The target was protein translation factor SUI1 homolog.

Target sequence: MVDSDIQIPTSFDPFAEAEITDATGSTKEYVHIRIQQRNGRKSLTTVQGLKKELSYDKILKDLKKALCCNGTVVNDKELGKVIQLQGDQRKNVSTFIVQAGIVKKDQIKVHNF

Starting antibody Fv, numbered sequentially along each chain: VH: EVQLVQSGAEVKKPGASVKVSCKASGYIFTFFVMHWVRQAPGQGLEWIGGIFLYLGKTIYRRKFQGRVTMTADTSTSTVYMELSSLRSEDTAVYYCARAYYDYFDYWGQGTLVTVSS VL: DVQVTQSPSSLSASVGDRVTITCRSSQSLKDRNGDNELSWYLHKPGKAPQLLIYEASNLASGVPDRFSGSGSGTDFTLTISSLQPEDFATYYCMQSYVYPYTFGQGTKVEIK

The predicted pose of the binder on its target:
Amino acid sequence: MVDSDIQIPTSFDPFAEAEITDATGSTKEYVHIRIQQRNGRKSLTTVQGLKKELSYDKILKDLKKALCCNGTVVNDKELGKVIQLQGDQRKNVSTFIVQAGIVKKDQIKVHNF
Amino acid sequence: EVQLVQSGAEVKKPGASVKVSCKASGYIFTFFVMHWVRQAPGQGLEWIGGIFLYLGKTIYRRKFQGRVTMTADTSTSTVYMELSSLRSEDTAVYYCARAYYDYFDYWGQGTLVTVSS
Amino acid sequence: DVQVTQSPSSLSASVGDRVTITCRSSQSLKDRNGDNELSWYLHKPGKAPQLLIYEASNLASGVPDRFSGSGSGTDFTLTISSLQPEDFATYYCMQSYVYPYTFGQGTKVEIK
């Protein structure tokens, strides 16, 4: 029962497996949205903890276009891939990733300065 | 302005299939989840499932699992819901609904599907 | 599955009346952020449903302020402060805390 233009499986709850299959605590992991301010520079927003199988480059491209901001993906040895966006984009990026179904609203932690 | 325009009414016999379309406009199609909801005559609203367009994933209510398929054509901004092995109790108005987060802020006009011998 | 039950199933009221509809969930709808994942819809025959209230208490865009929502956890209320002729319809609550999403059975509001 497969068809057409998007290769979509019959049924899948993108959030259910995180609570059931996590023997290491990873289902309880949040997506962390943080704000950083550097000496003499504008703020950076970072997004950490998105699922590995996601296309970070595609997500970054769409965020940059939707938010009219610069950004990059950095590879951190401990945190993995982290999306960086110029400015305080905390609300905007959390809205996008929840609305698109990438993350559930209550799986995001938005951190203050 | 956001609009969801559905295909026209259908009359089907038991055992057949129906494919209802929902064309979206006025927003970035793949940035939102699309859901399907139906209402049988004299009954309330019933959630069928949803398609996560950005992720390319679907979720279906268990009672429809195996009979429903949701697909999309991003080039035309159109979602499809196909229901197979139709029964008389599948007679209903079928709605597509755009999710803003997890609530439905815009709805299609509805498609009446009548299943009768 | 999470069940939501509306009360009453129907009611009759006059223009200008205050109308109250309740929705009770079989389990708490409060998420880890403290938000209640309960929404209210208005539905008239032959028309698309319309979002009225999201997250229990937030008025949707373009909805008149005579509509309000309240409640938390398992008990929720939709209030119409002064019923207007265009308000007679069937009203539904929906929980979206967990899949499958489920609606209340509906409350039909009829004008006397």

All structures and effects described here were predicted, and none rests on a binding measurement.

## Candidate 1

Four substitutions were combined: heavy-chain phenylalanine 52 to leucine and leucine 53 to valine, and light-chain aspartate 31 to glutamine and glutamate 55 to tyrosine. Phe52 had rested on target Gly101, Leu53 had no stable contact, and both acidic residues had formed salt bridges with target Lys105.

The candidate ranked far lower than the starting design, which remained the reference. It could not be placed reliably on the target, so the loss of an aromatic ring and two charge pairs was only a possible explanation.

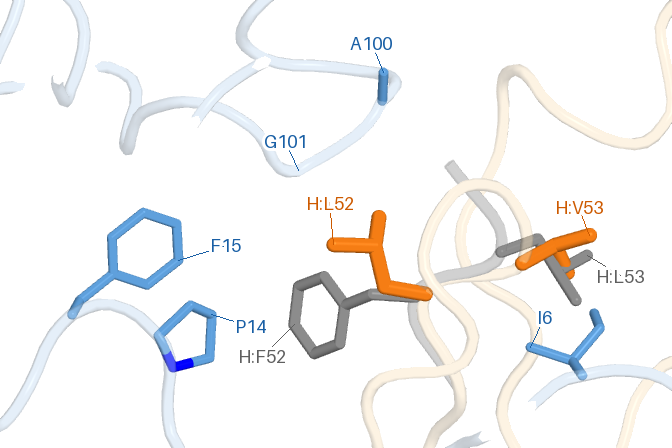
Heavy-chain phenylalanine 52 to leucine and leucine 53 to valine, overlaid on the reference pose near target Pro14 and Gly101, with old side chains gray, new ones orange and target residues blue. Dashes in these pictures mark polar contacts in a single prediction; the text goes by what most predictions agree on, which may be fewer bonds.

## Candidate 2

The heavy chain changed from leucine 53 to isoleucine and leucine 55 to serine. Only Leu55 had a steady partner, target Ile102.

This pair was predicted to bind far worse and gave no reliable pose. Serine may have been too small and polar to cover the hydrophobic Ile102.

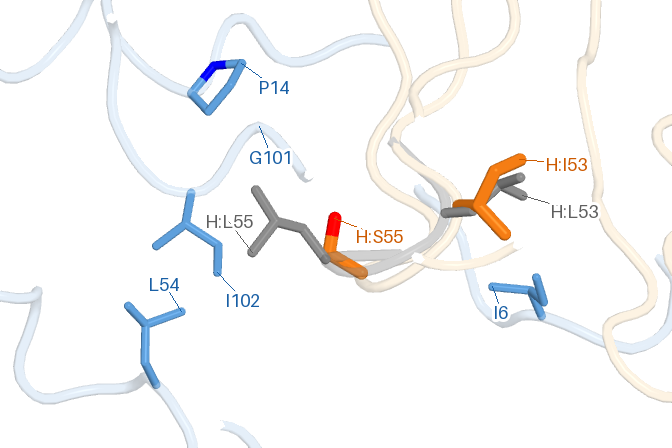
Heavy-chain leucine 55 to serine and leucine 53 to isoleucine, overlaid on the reference pose near target Leu54 and Ile102.

## Candidate 3

Heavy-chain phenylalanine 31 to tyrosine accompanied heavy-chain glycine 56 to valine. Phe31 had lain against target Asp62 and Phe96, with a backbone hydrogen bond to Ala100. Gly56 had only grazed target Gln7, Ile8 and Pro9.

The substitutions were expected to help, and both entered the reference. Tyr31 kept the old contacts and added a hydrogen bond to target Asp62, while Val56 found no stable partner. Pairing a hydroxyl with that carboxylate was a plausible source of the gain, although neither substitution was tested alone.

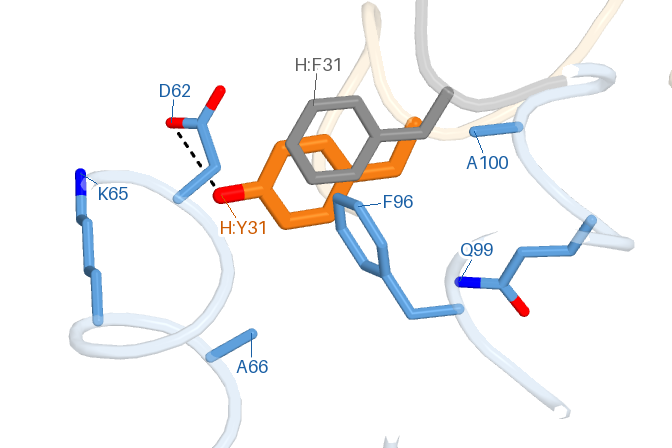
Heavy-chain phenylalanine 31 to tyrosine, with target Asp62, Phe96 and Ala100.

## Candidate 4

Two hydroxyls were removed, through heavy-chain tyrosine 31 to phenylalanine and light-chain tyrosine 99 to phenylalanine. Tyr31 had hydrogen-bonded to target Asp62, and Tyr99 had touched target Pro14.

The result was predicted to be harmful. Both rings kept their packing, but the bond to Asp62 disappeared, which may have accounted for the decline.

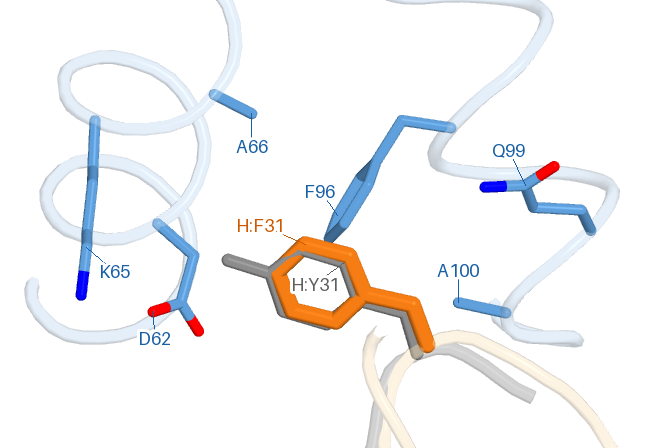
Heavy-chain tyrosine 31 to phenylalanine, beside target Asp62 and Phe96.

## Candidate 5

Heavy-chain tyrosine 31 to arginine was paired with light-chain arginine 32 to asparagine. The tyrosine had engaged target Asp62, Phe96 and Ala100, and the light-chain arginine had contacted target Tyr30 and Asp106.

The candidate ranked lower. In a shifted pose, heavy-chain Arg31 touched target Ala66 and made a backbone hydrogen bond to Gln99, without pairing with Asp62. Light-chain Asn32 bonded to the backbone of target Ile108. These contacts apparently did not make up for the lost packing.

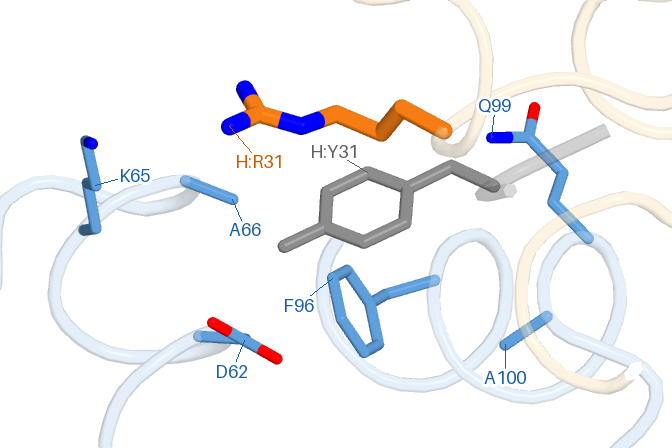
Heavy-chain tyrosine 31 to arginine, with target Asp62, Ala66 and Gln99.

## Candidate 6

The substitutions were heavy-chain phenylalanine 32 to serine and light-chain tyrosine 97 to histidine. Phe32 had leaned on target Gln99, whereas Tyr97 had only brushed target Lys104.

Together they were predicted to improve binding, and this candidate became the reference. Ser32 made little contact, but heavy-chain Ala99 gained a backbone hydrogen bond to target Gln99. His97 made one to target Lys104, and light-chain Glu37 moved its salt bridge from target Lys105 to Lys104. The new polar contacts may have outweighed the lost ring.

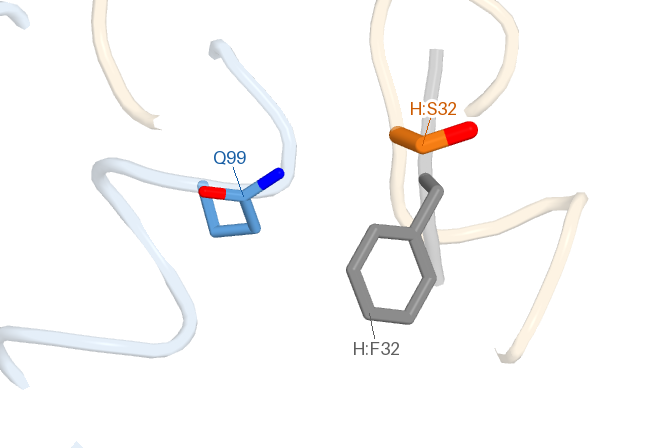
Heavy-chain phenylalanine 32 to serine, beside target Gln99.

## Candidate 7

Heavy-chain isoleucine 28 to threonine, serine 32 to phenylalanine and phenylalanine 52 to tyrosine joined light-chain glutamate 37 to leucine. Ile28 had no steady partner, and Ser32 had skimmed target Gln99 and Ala100. Phe52 had touched target Pro14 and Gly101, and Glu37 had paired with target Lys104.

The combination ranked higher, and all four substitutions were carried forward. Phe32 again covered target Gln99, Tyr52 stayed on target Gly101, and Thr28 and Leu37 made no stable contact. Heavy-chain Tyr31 regained its backbone bond with target Ala100, and heavy-chain Tyr101 gained contact with target Gln99. A better fit on this helix may have offset the loss of salt bridges from light-chain Glu37 and Asp31.

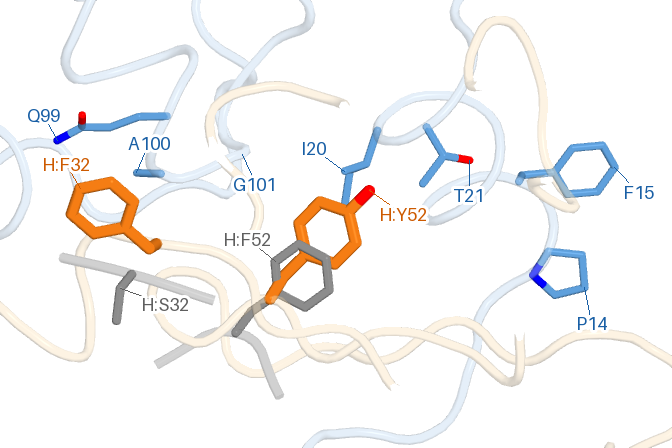
Heavy-chain phenylalanine 52 to tyrosine and serine 32 to phenylalanine, with target Pro14, Gln99 and Gly101.

## Candidate 8

The heavy chain received tyrosine 52 to serine, tyrosine 54 to asparagine, lysine 57 to phenylalanine and aspartate 102 to glutamine. Tyr52 had covered target Gly101, and Tyr54 had sat among target Lys58, Ile59, Asp62, Phe96, Ala100 and Ile102. Lys57 had grazed target Pro9 and Thr10, while Asp102 had no stable contact.

Binding was predicted to be much worse. The pose moved, leaving Ser52 with little contact and Asn54 with only a hydrogen bond to target Asp62. Phe57 reached target Phe12, Pro14 and Gly101, and Gln102 reached target Phe15 and Lys104. Those gains probably could not replace the packing of two aromatic rings.

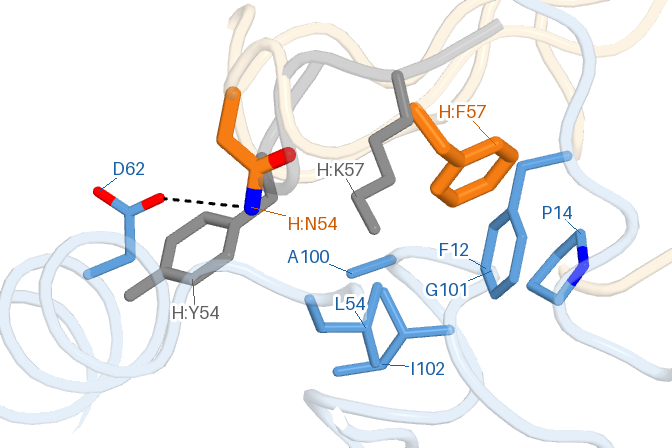
Heavy-chain tyrosine 54 to asparagine and lysine 57 to phenylalanine near target Phe12, Asp62 and Gly101, with the reference overlaid on the new pose.

## Candidate 9

The light chain changed from aspartate 31 to tyrosine and arginine 32 to valine. Asp31 had lain close to the like-charged target Asp106. Arg32 had formed a salt bridge and hydrogen bonds with that residue while touching target Tyr30 and Gln107.

The pair was expected to hurt. The binder shifted, with light-chain Tyr31 bonding to the backbone of target Lys105 and Val32 scarcely reaching target Ile108. Any relief of charge repulsion seemed smaller than the cost of losing the arginine.

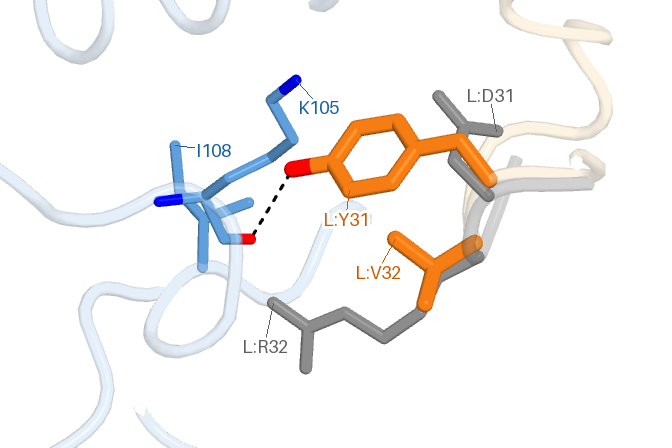
Light-chain arginine 32 to valine and aspartate 31 to tyrosine near target Lys105 and Ile108, with the reference overlaid on the new pose.

## Candidate 10

Heavy-chain tyrosine 31 to phenylalanine was tried again, now with heavy-chain tyrosine 101 to asparagine. Tyr31 had bonded to target Asp62, and Tyr101 had spanned target Val98, Gln99 and Lys105.

The substitutions were predicted to be roughly harmless, and the reference stayed unchanged. Phe31 lost the bond to Asp62, and Asn101 touched only target Val98. Neither the hydroxyl at 31 nor the ring at 101 therefore appeared essential. The contacts did not explain the difference from candidate 4.

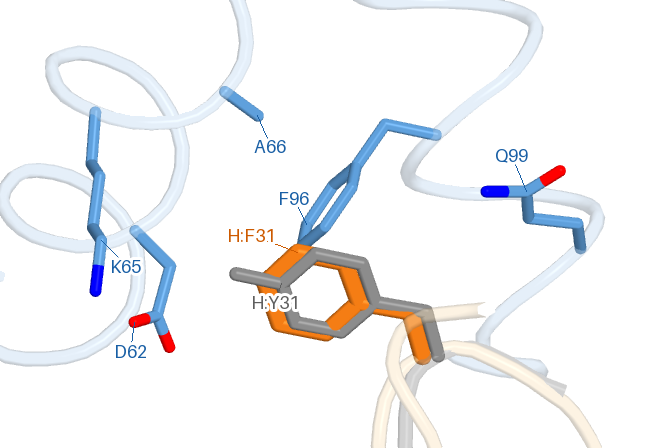
Heavy-chain tyrosine 31 to phenylalanine, with target Asp62, Phe96 and Gln99.

## Candidate 11

This candidate carried heavy-chain tyrosine 54 to histidine and tyrosine 101 to phenylalanine. Besides its extensive packing, Tyr54 had hydrogen-bonded to target Asp62 and the Lys58 backbone. Tyr101 had rested on target Val98, Gln99 and Lys105.

It ranked far lower, and no dependable pose emerged. Because position 101 had tolerated asparagine, the likelier cause was His54, whose smaller, more polar ring would fill a largely hydrophobic site poorly.

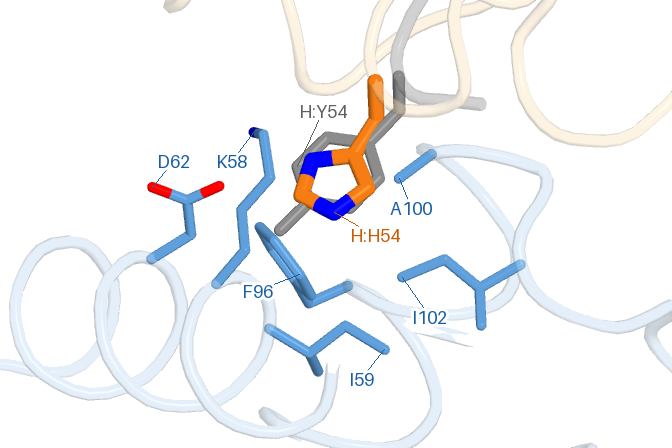
Heavy-chain tyrosine 54 to histidine, among target Lys58, Ile59, Asp62, Phe96 and Ile102.

## Candidate 12

Heavy-chain tyrosine 52 to histidine came with heavy-chain tyrosine 101 to leucine. The first tyrosine had covered target Gly101, and the second target Val98, Gln99 and Lys105.

The pair was predicted to impair binding severely. Leu101 retained two partners, but His52 hardly reached Gly101. As the pose shifted, heavy-chain Ile51 and Val56 lost their hold on the target loop at Pro9 and Thr10. A larger ring at 52 may have been needed to seat the binder, since glycine leaves a flat stretch of backbone exposed.

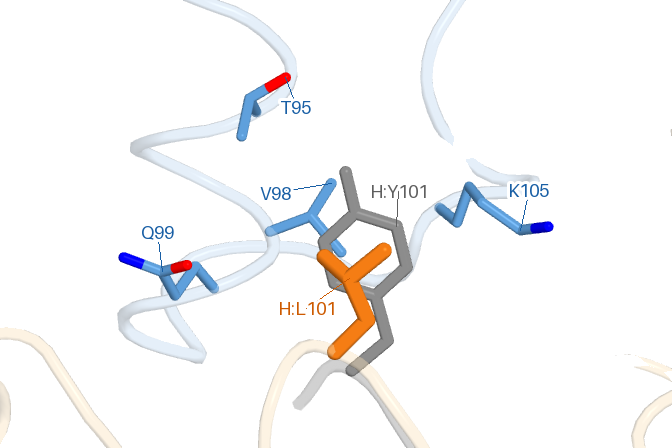
Heavy-chain tyrosine 101 to leucine, with target Val98, Gln99 and Lys105.

## Candidate 13

Heavy-chain tyrosine 52 to arginine, tyrosine 101 to phenylalanine and aspartate 102 to glutamate were combined with light-chain asparagine 33 to valine. The tyrosines had the partners just described, Asp102 had no steady one, and Asn33 had touched target Asp106.

This set was expected to hurt greatly. Arg52 bonded to the backbone of target Gly101, and Phe101 lay along target Thr95, Val98 and Gln99, while Glu102 and Val33 made little or no contact. The binder again moved off target Pro9, suggesting that a flexible arginine could not stand in for the ring, though the other substitutions may have contributed.

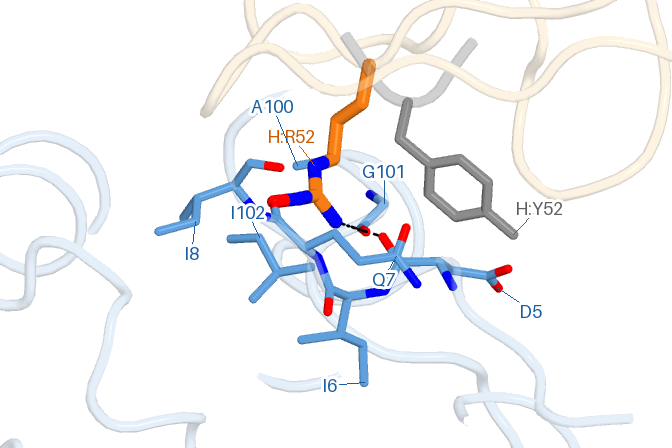
Heavy-chain tyrosine 52 to arginine, with target Ala100, Gly101 and Ile102.

## Candidate 14

Heavy-chain tyrosine 52 to glycine was paired with light-chain tyrosine 99 to methionine. Tyr52 had rested on target Gly101, and Tyr99 had no stable partner in this reference.

The candidate was predicted to bind far worse. Gly52 made no steady contact, and Met99 reached target Phe15. In the altered pose, heavy-chain Ile51, Leu55 and Val56 lost target Pro9, Ile102 and Gln7, respectively, consistent with the ring at 52 positioning its neighbours.

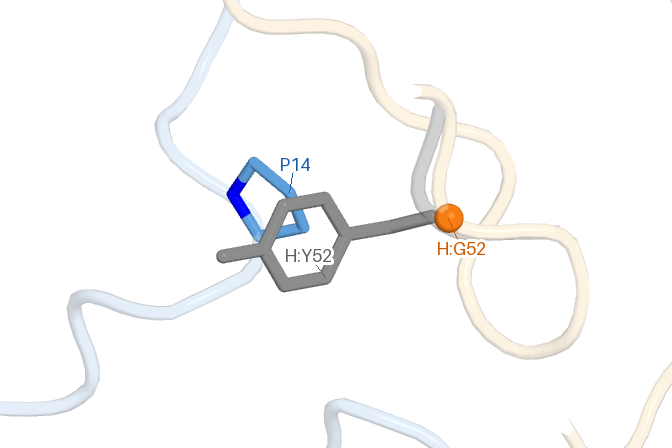
Heavy-chain tyrosine 52 to glycine near target Pro14, with the reference overlaid on the new pose.

## Final design

Candidate 7 was the best overall. It ranked far higher than the start and had a confidently predicted interface. It carried heavy-chain Thr28, Tyr31, Tyr52 and Val56, and light-chain Leu37 and His97.

Final sequence: VH: EVQLVQSGAEVKKPGASVKVSCKASGYTFTYFVMHWVRQAPGQGLEWIGGIYLYLVKTIYRRKFQGRVTMTADTSTSTVYMELSSLRSEDTAVYYCARAYYDYFDYWGQGTLVTVSS VL: DVQVTQSPSSLSASVGDRVTITCRSSQSLKDRNGDNLLSWYLHKPGKAPQLLIYEASNLASGVPDRFSGSGSGTDFTLTISSLQPEDFATYYCMQSHVYPYTFGQGTKVEIK

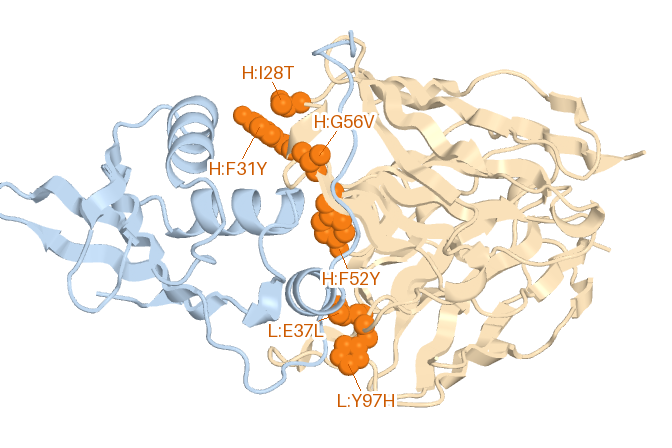
The final complex, with the target pale blue, the binder pale orange and side chains that differ from the start as orange spheres.

The predictions favored an aromatic heavy-chain core: tyrosine at 54 among target Ile59, Asp62 and Phe96, phenylalanine or tyrosine at 52 over target Gly101, and a ring at 31, perhaps preferably tyrosine, against target Asp62 and Phe96. In the best model, hydrophobic heavy-chain residues supported this core, with Leu55 on target Ile102 and Ile51 and Val56 on target Pro9. The light chain supplied complementary charges, with Arg32 facing target Asp106, and Asp35 and Glu55 facing target Lys105.

Heavy-chain positions 32 and 101 and light-chain position 37 appeared more tolerant. Although substitutions were never tested singly, the predictions argued against removing light-chain Arg32, placing smaller polar residues at heavy-chain 54 or 55, or giving up the six-membered ring at heavy-chain 52.